Scientist: The target is ADP-ribosylation factor-like protein 2-binding protein from Nematocera: MDFEENLIKRQNSTEYFDTVIGHIEDIVIGEEFQTLVNQFMDCYYLVFEPGEENKIAYTEIYQKYQFLVETFIVESLNDRMRNMFDMERFARELENRRSAQLDGEIFELLYTLTDFLTFKEMLLDYKSFKEGAYDELSKDFSVTGLQKQP

The starting nanobody is: EVQLVESGGGLVQAGGSLRLFCAASGFTFQHRTIAWLRQAPGKRREWVATIYPGGDTDYADSVKDRFTISRDNAKNTVSLQMNSLKPEDTAIYFCARPFYLFLLLLREAYPYWGQGTQVTVSS

The predicted pose of the binder on its target:
Amino acid sequence: MDFEENLIKRQNSTEYFDTVIGHIEDIVIGEEFQTLVNQFMDCYYLVFEPGEENKIAYTEIYQKYQFLVETFIVESLNDRMRNMFDMERFARELENRRSAQLDGEIFELLYTLTDFLTFKEMLLDYKSFKEGAYDELSKDFSVTGLQKQP
Amino acid sequence: EVQLVESGGGLVQAGGSLRLFCAASGFTFQHRTIAWLRQAPGKRREWVATIYPGGDTDYADSVKDRFTISRDNAKNTVSLQMNSLKPEDTAIYFCARPFYLFLLLLREAYPYWGQGTQVTVSS
Repeated sequence: MDFEENLIKRQNSTEYFDTVIGHIEDIVIGEEFQTLVNQFMDCYYLVFEPGEENKIAYTEIYQKYQFLVETFIVESLNDRMRNMFDMERFARELENRRSAQLDGEIFELLYTLTDFLTFKEMLLDYKSFKEGAYDELSKDFSVTGLQKQP
Repeated sequence: EVQLVESGGGLVQAGGSLRLFCAASGFTFQHRTIAWLRQAPGKRREWVATIYPGGDTDYADSVKDRFTISRDNAKNTVSLQMNSLKPEDTAIYFCARPFYLFLLLLREAYPYWGQGTQVTVSS
């Protein structure tokens, strides 16, 4: 009976996935990643307009975002994991997990990479921020009250 | 257009309970973080609770163990169950959608707010 072997395989799969997620969390808080995404949004936010129509230009910009961010994350993971990162394994294990009980910040990022409307919302949110069109109360408060994050 | 509409506020005696609701529309609700904020008279707006896309939650120390935030992705709603209410909980409560939290330079801002719902806790 291979029950113990199957249990060890499931434990190893969970440990791998959690290890990759932990590295992604470290990459995301890094200055290089933050600069990359902010610069991307600076280049393109003016193109996006609210509404249900999705222009062909939006698709081209989205593909650039996906390539830019995915390439950066994969290269960073390979550096951190000494080339032990396996994209196919991570993708399979990600599909086996549902979004429950996972860190919300990383899943926000992953949704921008896999769902066009979520990505479009990111650009429209950034546009609102750059143009000063967000809620007046947000403009009046100090930034000293950061939310606690796990 | 993004809309957040709070409801369920009212007058309640200290030690009582109240449940607030937030109806959301105009965005990919199931993929977004939602927060409750509150503003007491003469005070700055403060963070109360956050619920992430995956259902994880965080609470301000002042409400921890008394308040419970929850979400229903099928109905596009967030709720805040408030138990053991104190006079200090008297405030206008706002449902808010922050920027994406992985964008660290922007995470302190809440670009979209509802109109708020008044909660008054009498002694």

How does it sit?

Colleague: Numbering each chain sequentially, CDR3 residues Y100 to L104 lie against target helices, meeting nonpolar side chains such as V37, L109 and M122. Binder R32, R97 and R107 pair with target acids, while CDR1 rests near target T118 and E121. All structures and outcomes here are computed rather than measured, with each effect drawn from comparing predicted interfaces.

Scientist: Call the best design so far the template. What does the binder mutation F102Y do?

Colleague: It ranks far lower. In CDR3, F102 nestles against target E108, L109 and T112. Tyrosine gives no reliable pose, perhaps because its hydroxyl is hard to bury there.

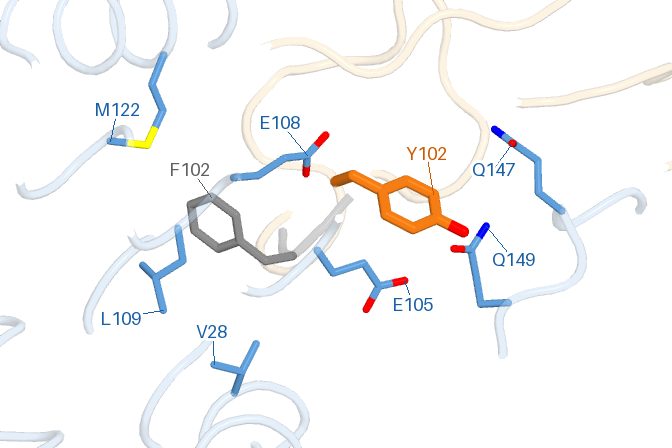
F102Y laid onto the earlier pose near target E108, L109 and M122, with the old side chain gray, the new orange and target residues blue. Only one of the repeated predictions is pictured each time, with dashes for its possible hydrogen bonds; the discussion ignores those that don't recur across predictions.

Scientist: And F27I, in CDR1?

Colleague: It is predicted to bind much more weakly. F27 only grazes target E121, so contacts don't explain why the variant's placement becomes uncertain. The ring may support the loop's shape.

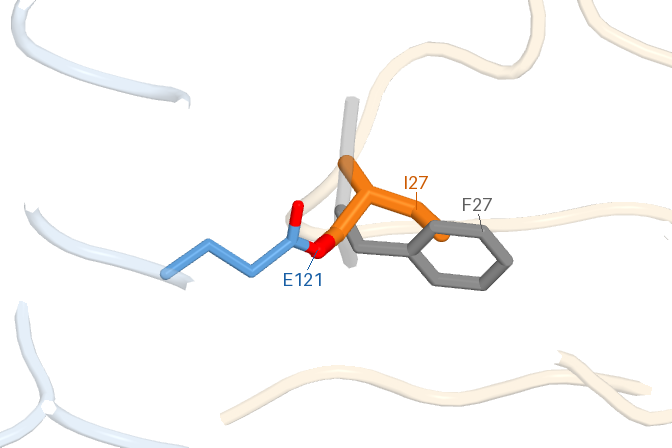
F27I beside target E121.

Scientist: What about T28D, next door?

Colleague: That ranks far lower too. T28 lies against target L117 and E121 and hydrogen-bonds to T118 and E121. Aspartate yields no dependable pose, plausibly because the target's nearby acids repel it.

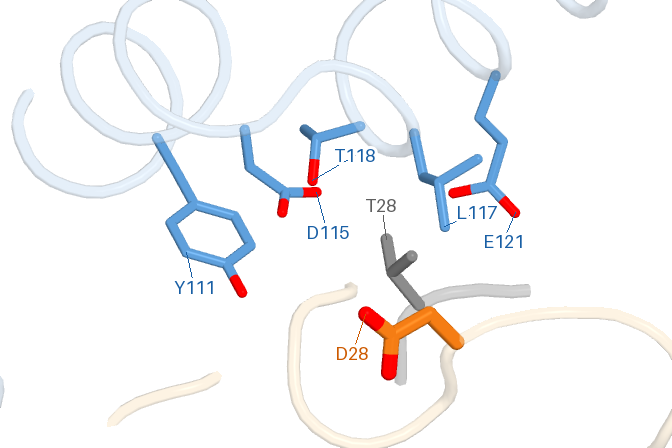
T28D with target D115, L117, T118 and E121.

Scientist: How does F102V fare?

Colleague: Predicted binding is much weaker, and the binder cannot be placed with confidence. Valine keeps the nonpolar character but is probably too short to replace the ring against target L109 and T112.

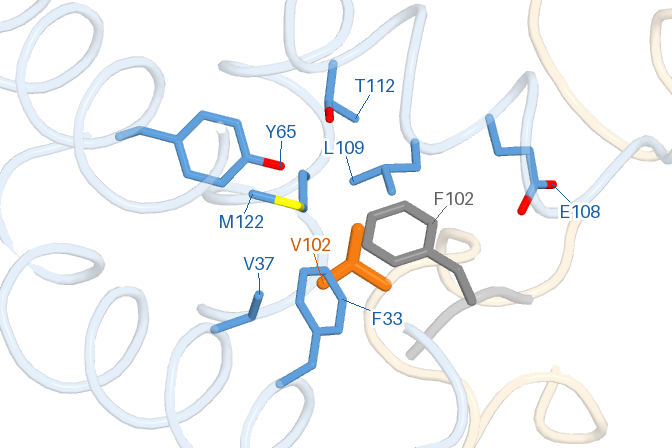
F102V laid onto the earlier pose, with target F33, L109 and T112.

Scientist: And R107H, further along CDR3?

Colleague: It ranks lower. Arginine forms a salt bridge with target E105, whereas histidine, shorter and mostly neutral, finds no lasting partner. Binder P53 also loses its contact with target E108.

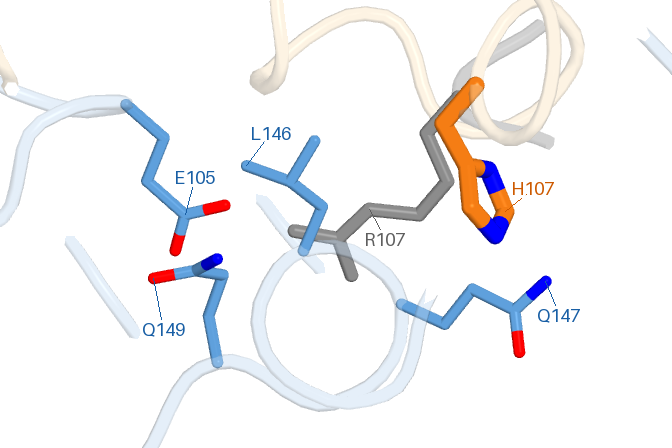
R107H near target E105 and Q147.

Scientist: What happens with F99K?

Colleague: The variant ranks far lower. This CDR3 ring rests on target D125 and F129. Lysine might seem a match for that aspartate, but no trustworthy pose emerges; its charge may be awkward to bury here.

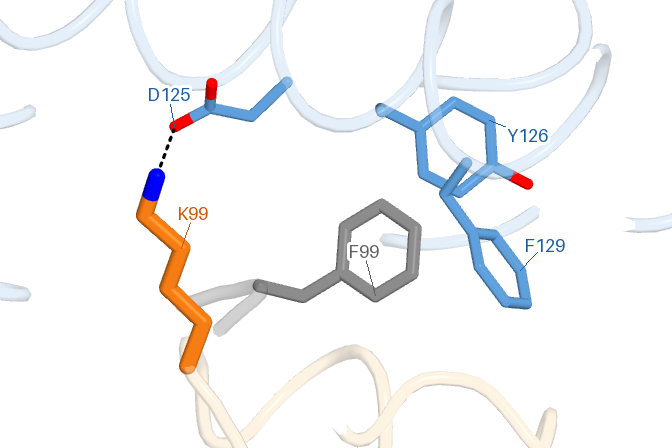
F99K with target D125, Y126 and F129.

Scientist: What about Y52N, in CDR2?

Colleague: It is predicted to bind more weakly. Tyrosine covers target G104, which the smaller asparagine hardly reaches. The binder shifts, gaining contacts at target D125 and Y126 but losing others at L117 and E108, apparently a poor trade.

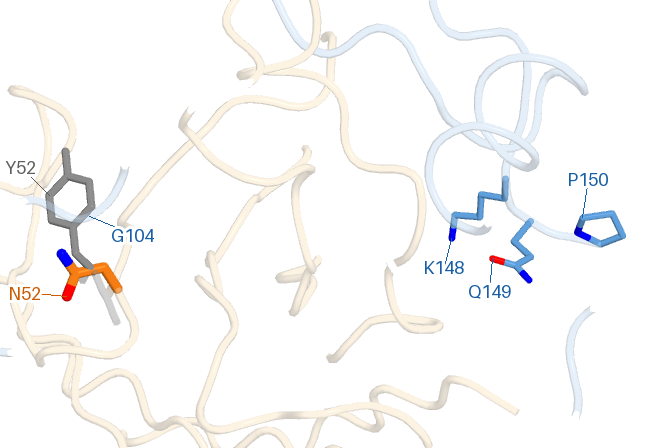
Y52N near target G104 and Q149.

Scientist: And E108L, at the binder's own E108?

Colleague: It ranks far lower, leaving the starting design as the template. This CDR3 glutamate merely brushes target L146, and leucine gives no settled pose. The contacts don't explain the drop.

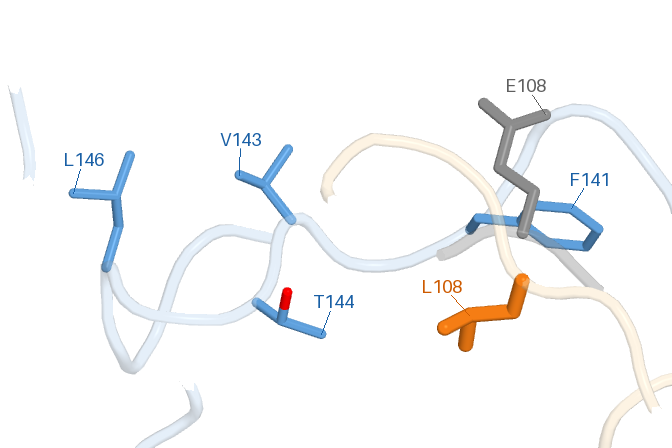
Binder E108L with target F141, V143 and L146.

Scientist: What does A109K do?

Colleague: It ranks higher and becomes the template. Alanine makes no consistent contact from this CDR3 position, while lysine reaches target F129 and Y134. Its long hydrocarbon stem probably suits those aromatic rings.

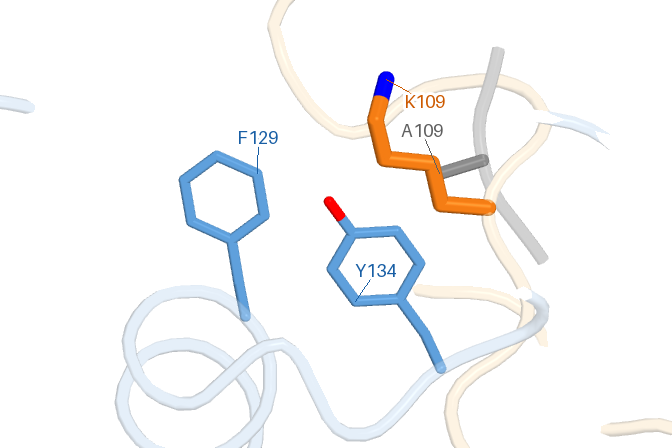
A109K with target F129 and Y134.

Scientist: And L104R, also in CDR3?

Colleague: This one is predicted to bind more tightly, and it joins A109K in the template. Leucine touches target I29 and Q34; arginine keeps the Q34 contact and the backbone hydrogen bond to it. No new partner explains the gain, though positive charge may suit this acidic target.

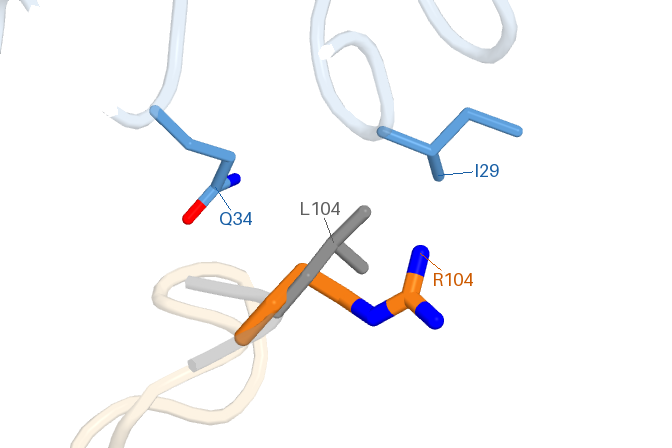
L104R with target I29 and Q34.

Scientist: How does F99S compare with that template?

Colleague: It ranks about level and isn't kept. F99 now contacts target D125, S128, F129 and Y134, whereas serine just skims E105 in a shifted pose. Binder R32 gains a salt bridge to target E108 while binder T28 loses contacts. The rearrangement may compensate for the missing ring, something not seen with lysine on the earlier template.

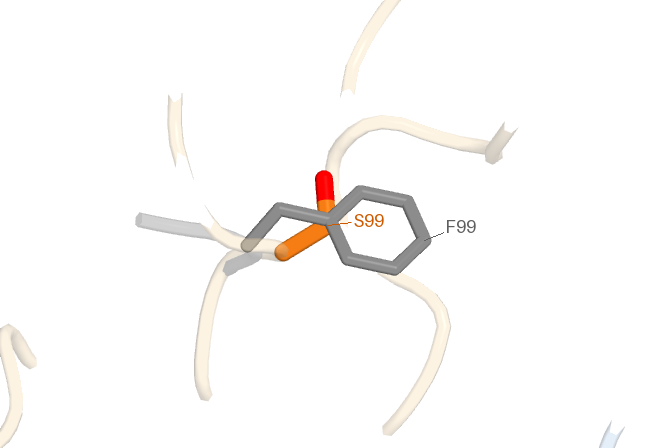
F99S, with the old binder laid onto the new pose.

Scientist: What about P111M?

Colleague: Much weaker binding is predicted. This CDR3 proline sits against target Y134, and methionine leaves the pose unresolved. Proline's rigidity may help hold the loop in shape.

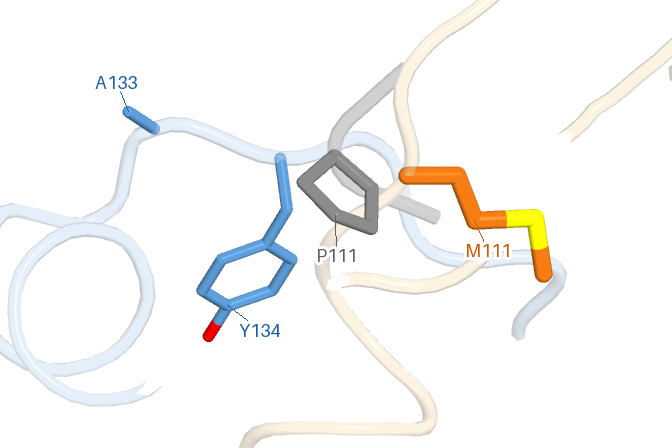
P111M laid onto the earlier pose, beside target A133 and Y134.

Scientist: And K109H?

Colleague: It ranks lower. In this template, K109 lies along target F129, Y134 and E136 and forms a salt bridge with E136. Histidine retains only F129, and binder R45 loses its bridge to target D135, among other losses. Both reach and charge seem useful here.

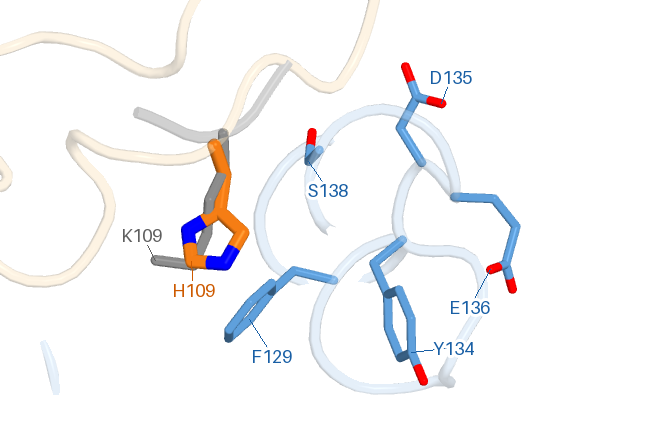
K109H with target F129, Y134 and E136.

Scientist: What comes of the F102N trial?

Colleague: It ranks far lower. The ring's contacts with target F33, E105, E108, L109 and T112 shrink to E105 alone, which asparagine hydrogen-bonds as the binder moves. Together with tyrosine and valine, this suggests a site suited to a large, wholly nonpolar side chain.

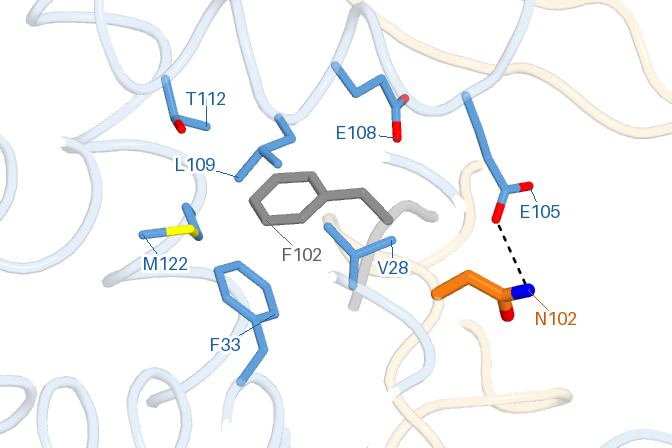
F102N with target F33, E105, L109 and T112.

Scientist: And T28R?

Colleague: Predicted binding is essentially unchanged, so threonine stays. Arginine keeps the packing against target L117 and E121 and the backbone bond to E121, but trades threonine's other hydrogen bonds for a salt bridge with D115. That fits an acidic patch accepting positive charge and resisting aspartate.

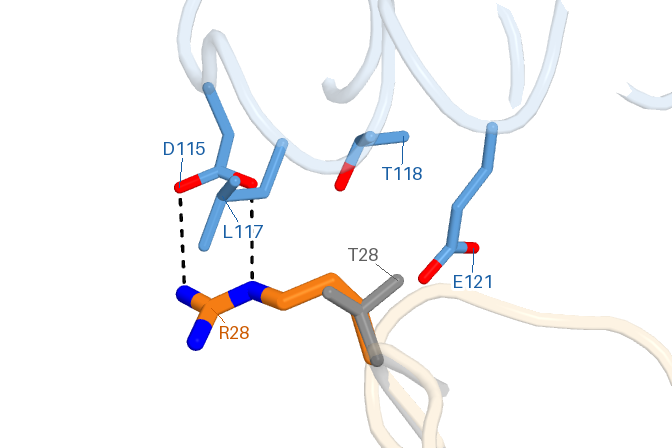
T28R with target D115, L117, T118 and E121.

Scientist: What does Y100F do, in CDR3?

Colleague: It ranks higher and is carried forward. Either ring contacts target E108, T112, T118 and M122. Tyrosine's hydrogen bond to the T118 backbone disappears, as does one from binder G54 to target S99. Possibly burying the hydroxyl costs more than its bond repays.

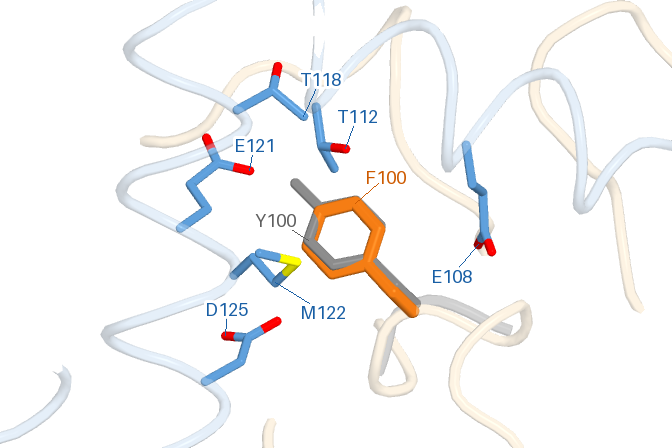
Y100F with target E108, T112, T118 and M122.

Scientist: Which design is best overall?

Colleague: The one carrying A109K, L104R and Y100F, which ranks far higher than the start and has a confidently predicted interface: EVQLVESGGGLVQAGGSLRLFCAASGFTFQHRTIAWLRQAPGKRREWVATIYPGGDTDYADSVKDRFTISRDNAKNTVSLQMNSLKPEDTAIYFCARPFFLFLRLLREKYPYWGQGTQVTVSS

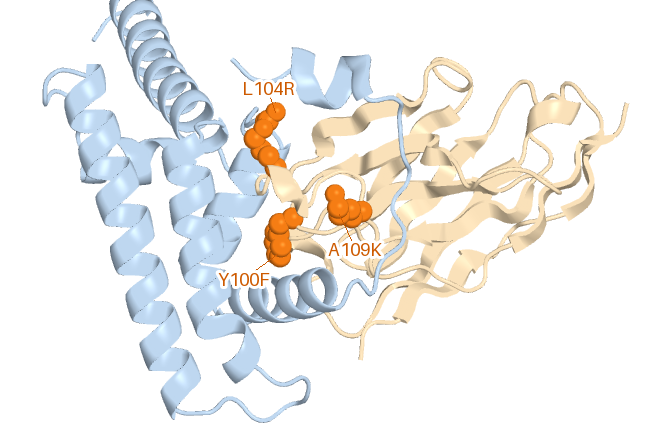
The final complex, with the target pale blue, the binder pale orange and the side chains changed by Y100F, L104R and A109K as orange spheres.

Scientist: So what does this target want from a binder?

Colleague: The predictions favor a nonpolar CDR3 core, with binder F100 and F102 against target T112 and M122, and positive side chains around it: R107 for target E105, K109 for target F129, Y134 and E136, and arginine over leucine at binder position 104.

They also favor keeping binder F27, Y52, E108 and P111, although each is compared with just one alternative. Binder position 28 accepts threonine or arginine, and 99 accepts phenylalanine or, with a changed pose, serine. They weigh against aspartate at 28, lysine at 99, histidine at 107 or 109, and a smaller or more polar side chain at 102.